# Shaping a minibinder against a Flavobacterium lipocalin

Let us begin with a tyrosine, set in a strand of the target, whose broad side chain gives a binder helix somewhere to rest. It belongs to a lipocalin family protein from Flavobacterium, in a site rich in aromatic and acidic residues.

Here is the target: MKKLLFLFASITLLSCSKNDDDNSTSTTGNIVAKWHLTSILENGKPITGYTCNTNFDITEFTSSGQSITKYSDKNSSNVCTQYTDNGTYTLSDNILTDVQKNGTIKIYEAKYKIKELTATSLKLETISVFEANSNGSNPYTSNYTDGEEVKVYTKTN

And here is our starting minibinder, 64 residues long: IKFVLKDKDGNEVAIEYRPRGGSPFVHYDPETKQLNVASKDPTAAKRWKKLLEAMYPDLTVEQI

Structure prediction before any mutation:
């Protein structure tokens, strides 16, 4: 399997130095892991989800630059079903960018600021989310204000 | 926050929307034809409405 962009992004090494960490950010951990979404903070306060009772998202960031998110939602028969979203991510200057495509067509792109990354914890503050239909039509980018949405994760196996 | 989508004649229309990136706090219920967003923040409501309007430009998006 070929090593792609991820090696460049994750190898900017630097990135691990400091920097945007001055917003009470901690970056002592490694993003390459499996992460269980434990909460979403809306303006600093946790919100209650509508989804199934099981764990929500498990997102894996691989050393080859893949992002793999497994989550549960109710299908058309109102039964909790697991779905998988596959994408690619890059990390540069504490900004994590996660992209999903349909073939060559970008249909999703989320940009996050890493607010915390330790051996066991990850917090991603949402900057923007781009979405389009599967054929690329009706593209739209939603922009978030600082602190509006923070996804809180715990490392899992 | 709940949204319905309607055609030009005012009829509720079912959609097939699944939030990408794994958002457990947004759910489309095909029985009620409602998109449910687990937020009470008016800023989030405006953001979701604009997204839905962009994704379904031939439909009217109503918050209920």
């Amino acid at each position: 399997m070929k090593k792609l962009l991820f090696l460049f992004a994750s190898i900017t090494l630097l990135s691990c130095s400091k920097n945007d960490d001055d917003n009470s950010t901690s970056t002592t951990g490694n993003i390459v892991a499996k992460w269980h979404l434990t909460s979403i903070l809306e303006n600093g306060k946790p919100i209650t989800g509508y989804t199934c009772n099981t764990n929500f998202d498990i997102t894996e960031f691989t050393s080859s630059g893949q992002s793999i998110t497994k989550y549960s939602d109710k299908n058309s028969s109102n039964v909790c079903t697991q779905y998988t979203d596959n994408g690619t991510y890059t990390l540069s200057d504490n900004i994590l960018t996660d992209v999903q495509k349909n073939g060559t067509i970008k249909i999703y792109e989320a940009k996050y600021k890493i607010k915390e990354l330790t051996a066991t914890s990850l917090k991603l503050e949402t900057i923007s989310v781009f979405e389009a239909n599967s054929n690329g039509s009706n593209p739209y980018t939603s922009n978030y204000t600082d602190g509006e949405e923070v996804k809180v994760y715990t490392k899992t196996n | 926050i709940k949204f319905v989508l309607k055609d030009k004649d005012g009829n509720e229309v079912a959609i097939e929307y699944r939030p990408r990136g794994g958002s457990p706090f947004v759910h489309y219920d095909p029985e009620t034809k409602q998109l449910n967003v687990a937020s009470k923040d008016p800023t989030a409501a405006k953001r979701w409405k604009k997204l839905l309007e962009a994704m379904y430009p031939d439909l009217t998006v109503e918050q209920i």

That tyrosine is the target's Tyr140. The binder's first helix lies against it, while a loop running from binder Tyr17 to Phe25 spreads across the site. Each candidate is made from the best design so far, the incumbent, and compared with it. All the structures are computer predictions, and the outcomes are calculated from their interfaces rather than measured.

## p.Asn36Ala + p.Val37Leu + p.Ser39Gly

Our first candidate, p.Asn36Ala + p.Val37Leu + p.Ser39Gly, ranks about level with the start, which stays. In the binder's third strand, Ala36 gives up contact with target Tyr50, and position 37 has no steady partner either way. Gly39 loses the serine's hydrogen bond to target Glu42, but the neighbouring binder backbone now bonds to that glutamate, perhaps compensating.

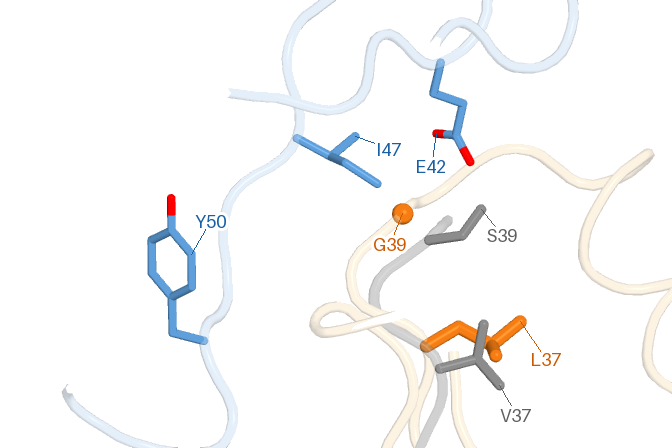
The replacements p.Ser39Gly + p.Val37Leu, with old side chains gray, new ones orange, and target Glu42, Ile47 and Tyr50 blue. In every panel, a dashed line is a polar contact in that particular model; the text goes by what most predictions agree on, which may be fewer bonds.

## p.Arg18Lys + p.Ala54Pro

With p.Arg18Lys + p.Ala54Pro, the design ranks far worse. Binder Arg18 normally lies against target Tyr71 and Tyr83 and pairs with Asp85, while Ala54 meets target Tyr140. This candidate cannot be placed reliably, so we have no new contacts to read. Proline may disrupt the helix, and lysine lacks arginine's flat bonding group, but we cannot separate the effects.

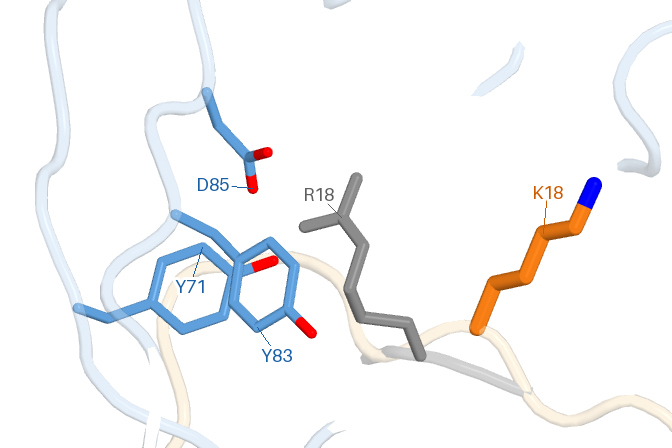
The replacement p.Arg18Lys beside target Tyr71, Tyr83 and Asp85.

## p.Gly21Tyr + p.Leu51Arg

Predicted affinity falls with p.Gly21Tyr + p.Leu51Arg. The new loop tyrosine trades a backbone bond to target Asp85 for packing around Tyr108, Tyr112 and Val129. On the helix, Arg51 adds a salt bridge to target Glu131, but binder Tyr17 loses its hydrogen bond there. The new contacts apparently fail to repay what they displace.

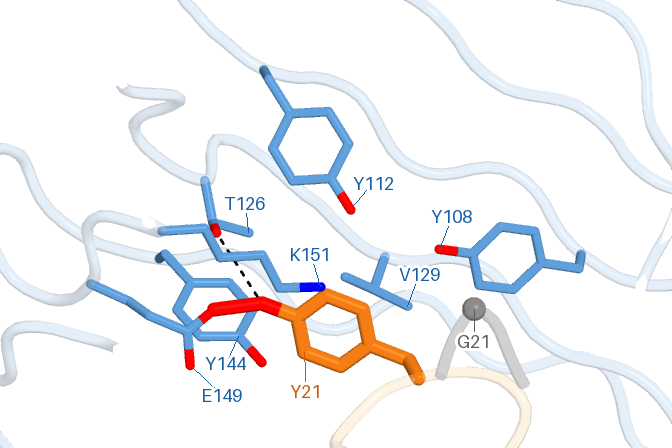
The replacement p.Gly21Tyr, with the old binder laid onto the new pose, near target Tyr108, Tyr112, Val129 and Glu149.

## p.Gly21Phe + p.Ala54Leu

Next, p.Gly21Phe + p.Ala54Leu is predicted to bind much more weakly. Phe21 keeps the backbone bond to target Asp85 and reaches Gln100 and Tyr108, while Leu54 stays on target Tyr140. Yet the binder shifts, and its Tyr17 again loses the bond to target Glu131. The added bulk may not fit the original pose.

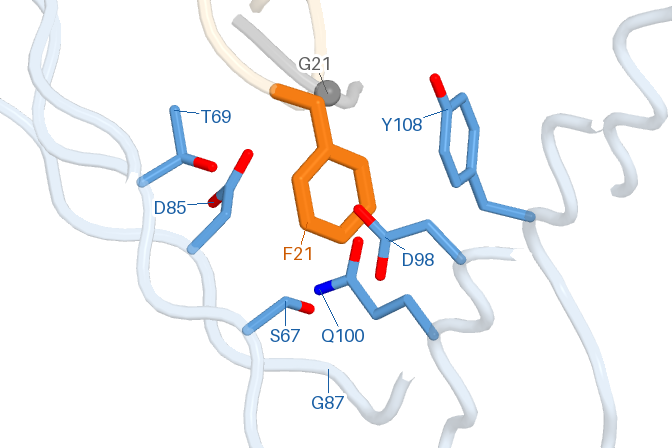
The replacement p.Gly21Phe among target Asp85, Asp98, Gln100 and Tyr108.

## p.Pro30Glu + p.Asp41Ser

The pair p.Pro30Glu + p.Asp41Ser is predicted to boost binding and becomes the incumbent. Binder Asp41, in a loop, sits close to the target's negative Glu42 and Glu148. Serine removes that like-charge encounter, though it forfeits a hydrogen bond to target Asn43. Glu30 touches target Ser76 just as proline does. Relief of repulsion is a plausible reason, although neither replacement is tested alone.

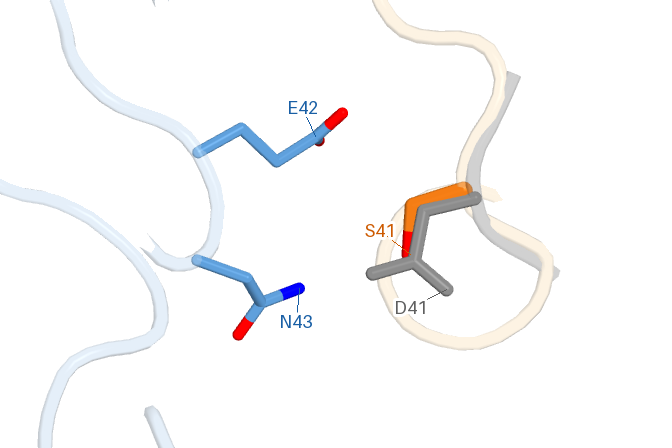
The replacement p.Asp41Ser next to target Glu42 and Asn43.

## p.Arg20Lys + p.Ser23Arg + p.Trp48Tyr

Predicted affinity rises with p.Arg20Lys + p.Ser23Arg + p.Trp48Tyr, and all three carry forward. Where binder Ser23 only grazes target Ile40, arginine forms a salt bridge to Glu149, despite the target's nearby Lys151. Lys20 keeps only its contact with target Tyr108, and Tyr48 on the helix has no steady partner. The new bridge may help, but binder Arg18 also switches from target Asp85 to Asp73.

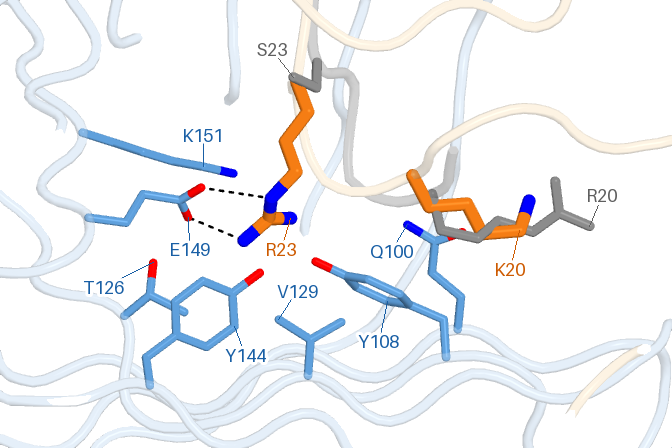
The replacements p.Arg20Lys + p.Ser23Arg with target Gln100, Tyr108, Glu149 and Lys151.

## p.Arg18Ser + p.His27Tyr

For p.Arg18Ser + p.His27Tyr, predicted binding is far weaker. Ser18 loses the arginine's hold on target Tyr71, Tyr83 and Asp73. In the binder's second strand, Tyr27 still touches target Thr51 but loses Lys74 and the hydrogen bond to Asp73. Both positions thus abandon the same aspartate, which probably contributes.

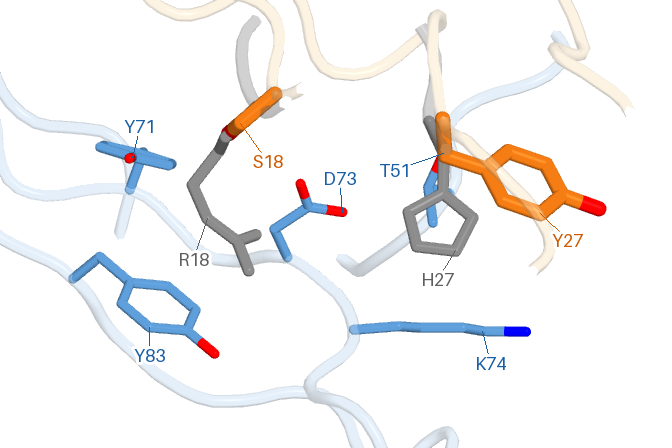
The replacements p.Arg18Ser + p.His27Tyr near target Tyr71, Asp73, Lys74 and Tyr83.

## p.Leu51Asp + p.Met55Ile

On the helix, p.Leu51Asp + p.Met55Ile is predicted to diminish binding greatly. Leu51 rests against target Glu131 and Tyr140; aspartate bonds to Tyr140 and Ser142 but leaves the glutamate, possibly repelled by it. Ile55 loses methionine's backbone bonds to target Asn133 and Asn138. The pose moves, and binder Tyr17 and Arg18 lose contacts too.

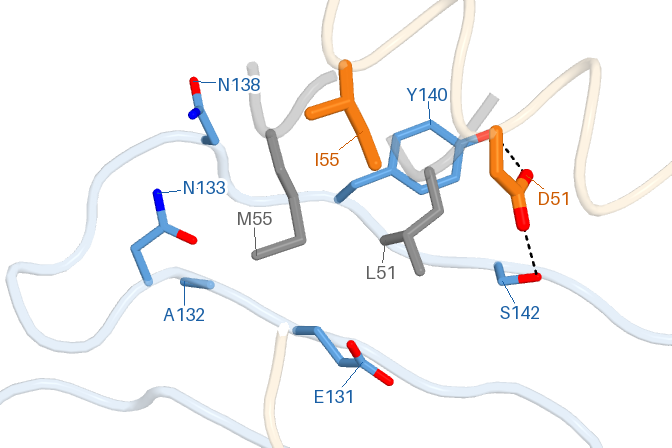
The replacements p.Leu51Asp + p.Met55Ile with target Glu131, Asn133, Asn138, Tyr140 and Ser142.

## p.Pro19Arg + p.Met55Phe + p.Tyr56Phe

The candidate p.Pro19Arg + p.Met55Phe + p.Tyr56Phe ranks far worse. Loop residue Arg19 gains a salt bridge to target Asp57. At the helix end, however, Phe55 loses the backbone bonds to target Asn133 and Asn138, and Phe56 has no lasting contact. Binder Tyr17 also loses its bond to target Glu131, so the cost could lie in either region.

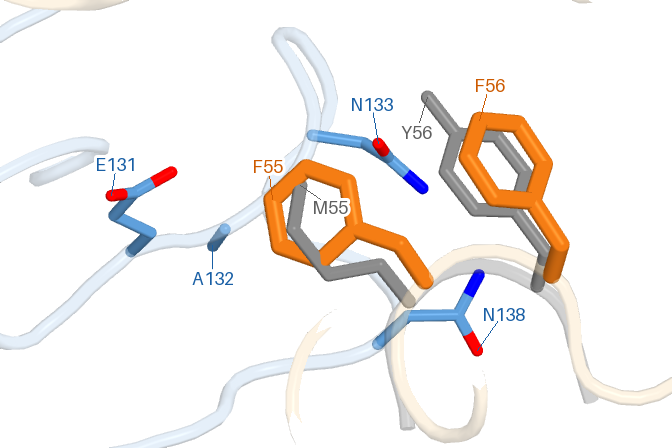
The replacements p.Met55Phe + p.Tyr56Phe beside target Glu131, Ala132, Asn133 and Asn138.

## p.Arg23Asp + p.Leu51Lys

With p.Arg23Asp + p.Leu51Lys, predicted affinity falls steeply. Reversing the charge at binder position 23 removes the bridge to target Glu149 and supplies no steady substitute. Lys51 pairs with target Glu131, while binder Tyr17 loses its bond there. As with arginine earlier, a salt bridge from position 51 does not rescue the candidate.

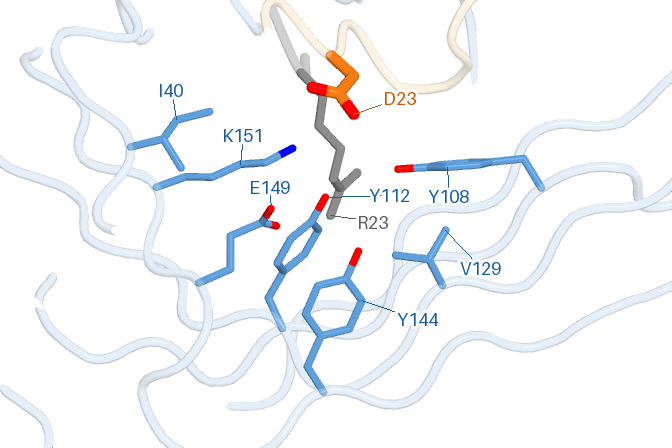
The replacement p.Arg23Asp with target Ile40, Tyr108, Glu149 and Lys151.

## p.Arg23Asn + p.Phe25His

Predicted binding is essentially unchanged by p.Arg23Asn + p.Phe25His, so the incumbent stays. Asn23 gives up the bridge to target Glu149, but turns a like-charge approach to Lys151 into a hydrogen bond. His25 keeps target Ile47 and Tyr50 while losing Ile40. These trades may roughly cancel.

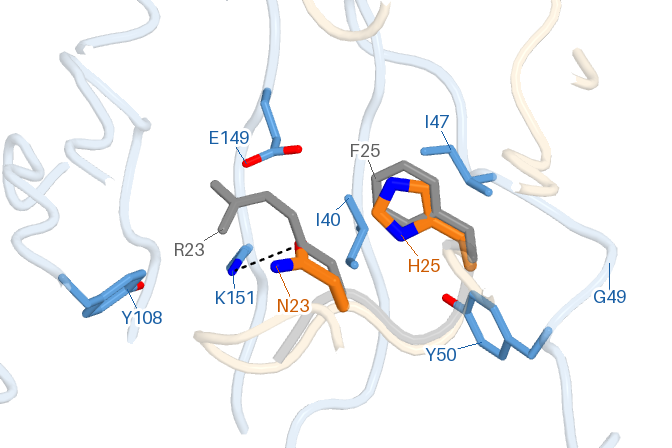
The replacements p.Arg23Asn + p.Phe25His near target Ile40, Ile47, Tyr50, Glu149 and Lys151.

## p.Ile1Met + p.Phe25His

Now p.Ile1Met + p.Phe25His is predicted to bind more tightly, and it takes over as incumbent. This time His25 keeps phenylalanine's contacts with target Ile40, Ile47 and Tyr50. Binder Arg23 moves from target Glu149 to Glu131, away from Lys151, which gains a backbone bond from binder Gly22. That rearrangement may explain the gain. Met1, in the first strand, makes no steady contact, but we cannot exclude an indirect contribution.

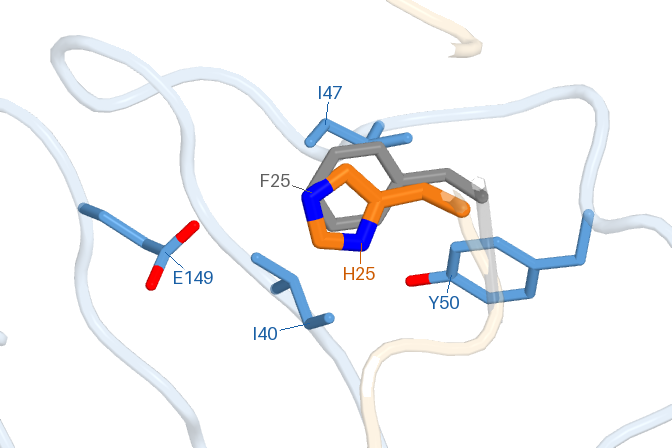
The replacement p.Phe25His among target Ile40, Ile47, Tyr50 and Glu149.

## p.Lys20Leu + p.Thr43Asp

The pair p.Lys20Leu + p.Thr43Asp ranks about the same and is not kept. Leu20 exchanges a salt bridge to target Asp85 for wider packing against Gln100, Ile107 and Tyr108. Asp43 brings a helix charge near target Glu148. Either the effects are small or they offset each other.

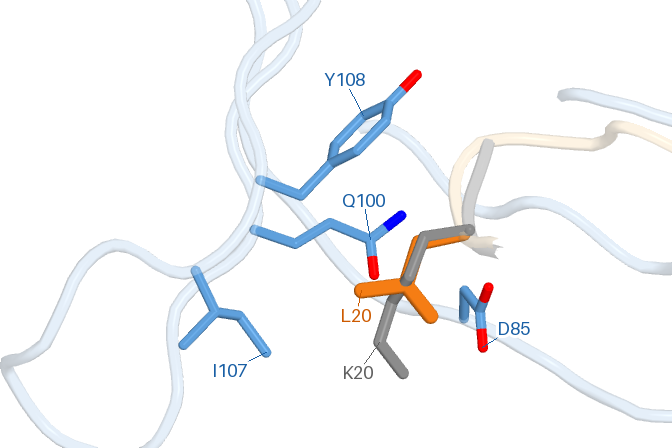
The replacement p.Lys20Leu with target Asp85, Gln100, Ile107 and Tyr108.

## p.His25Glu + p.Leu51Ile

Predicted binding is weaker for p.His25Glu + p.Leu51Ile. Glu25 loses target Ile40 and puts negative charge near Glu149. Ile51, which branches closer to the backbone than leucine, keeps target Tyr140 but loses Glu131, as does binder Tyr17. Both charge and shape could matter here.

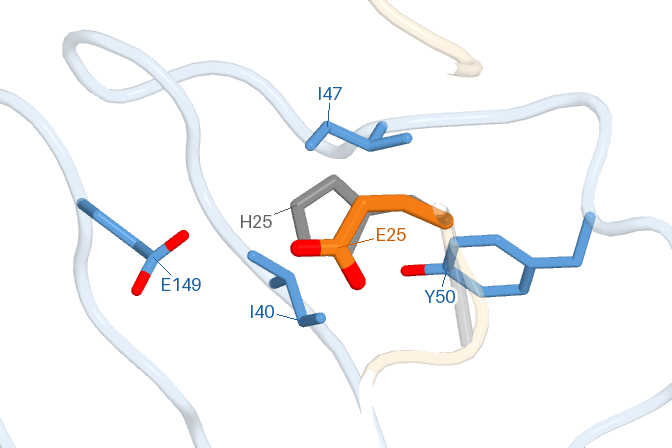
The replacement p.His25Glu beside target Ile40, Ile47, Tyr50 and Glu149.

## p.Glu31Gly + p.Tyr48Phe

With p.Glu31Gly + p.Tyr48Phe, predicted affinity holds about steady, and the incumbent remains. Binder Glu31 only brushes target Asn78, and binder Tyr48 only brushes target Tyr144. Neither replacement keeps a steady contact, suggesting that these marginal ones contribute little.

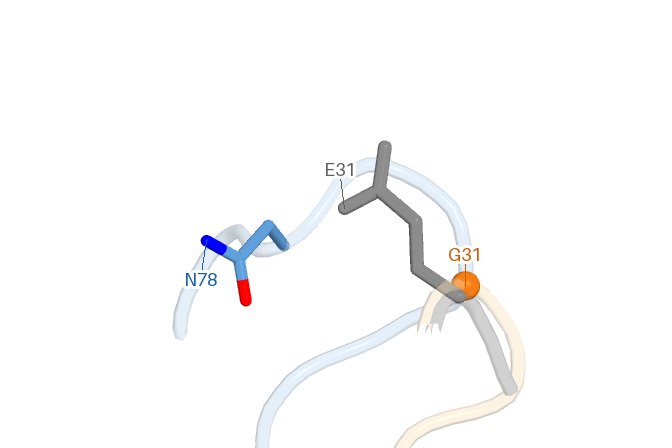
The replacement p.Glu31Gly near target Asn78.

## p.Asp29Glu + p.Leu51Gln

The candidate p.Asp29Glu + p.Leu51Gln is predicted to bind far more weakly. Strand position 29 hardly reaches target Asn78 with either acid. Gln51 replaces leucine's packing against target Glu131 with a hydrogen bond, while binder Tyr17 loses that glutamate and Gly22 loses its bond to target Lys151. The contacts point toward position 51, without isolating it.

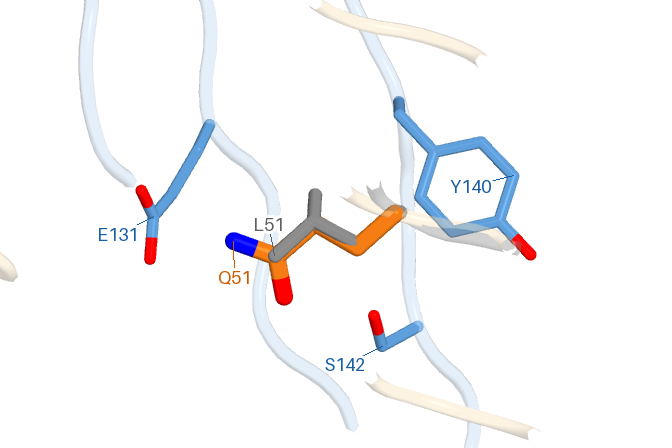
The replacement p.Leu51Gln with target Glu131, Tyr140 and Ser142.

## p.Ile1Met + p.Arg20Lys + p.Ser23Arg + p.Phe25His + p.Pro30Glu + p.Asp41Ser + p.Trp48Tyr

These replacements together make our best design, which ranks far better than the start and has a confidently predicted interface.

Its sequence is: MKFVLKDKDGNEVAIEYRPKGGRPHVHYDEETKQLNVASKSPTAAKRYKKLLEAMYPDLTVEQI

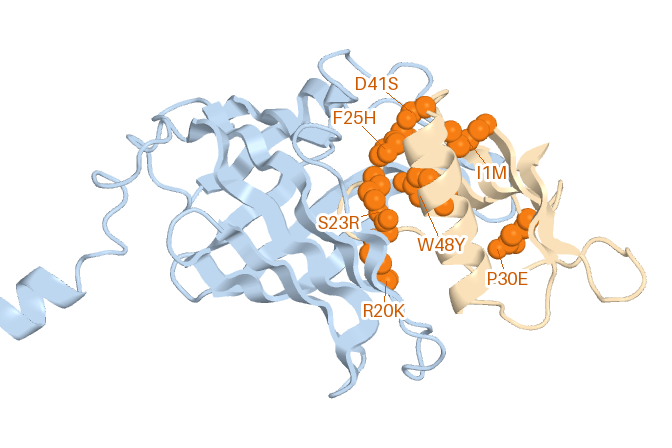
The whole final complex, with the target pale blue, the binder pale orange, and side chains that differ from the start as orange spheres.

So what does this target want? In the binder's loop, the predictions favor positive side chains facing target acids: Arg18 and Lys20 at Asp85, and Arg23 at Glu131, although a candidate with Asn23 holds level. They also favor a compact turn, with Gly21 and Gly22 bonding through their backbones and the rings of Pro24 and His25 covering target Ile40 and Tyr50. Binder His27 supplies a hydrogen bond to target Asp73.

On the helix, they favor Leu51 and a small Ala54 against target Tyr140, with flexible Met55 beside target Asn133. Binder Arg47, never varied, pairs with target Glu148. Every candidate that replaces Leu51 ranks worse and loses the bond from binder Tyr17 to target Glu131, though each carries another replacement too.

The predictions argue against acids at binder positions 23, 25 and 41, bulky rings at 21, and proline in the helix, all inferred from combined replacements. Above all, they favor additions that leave the binder's Tyr17, Arg18 and Leu51 engaged with the target.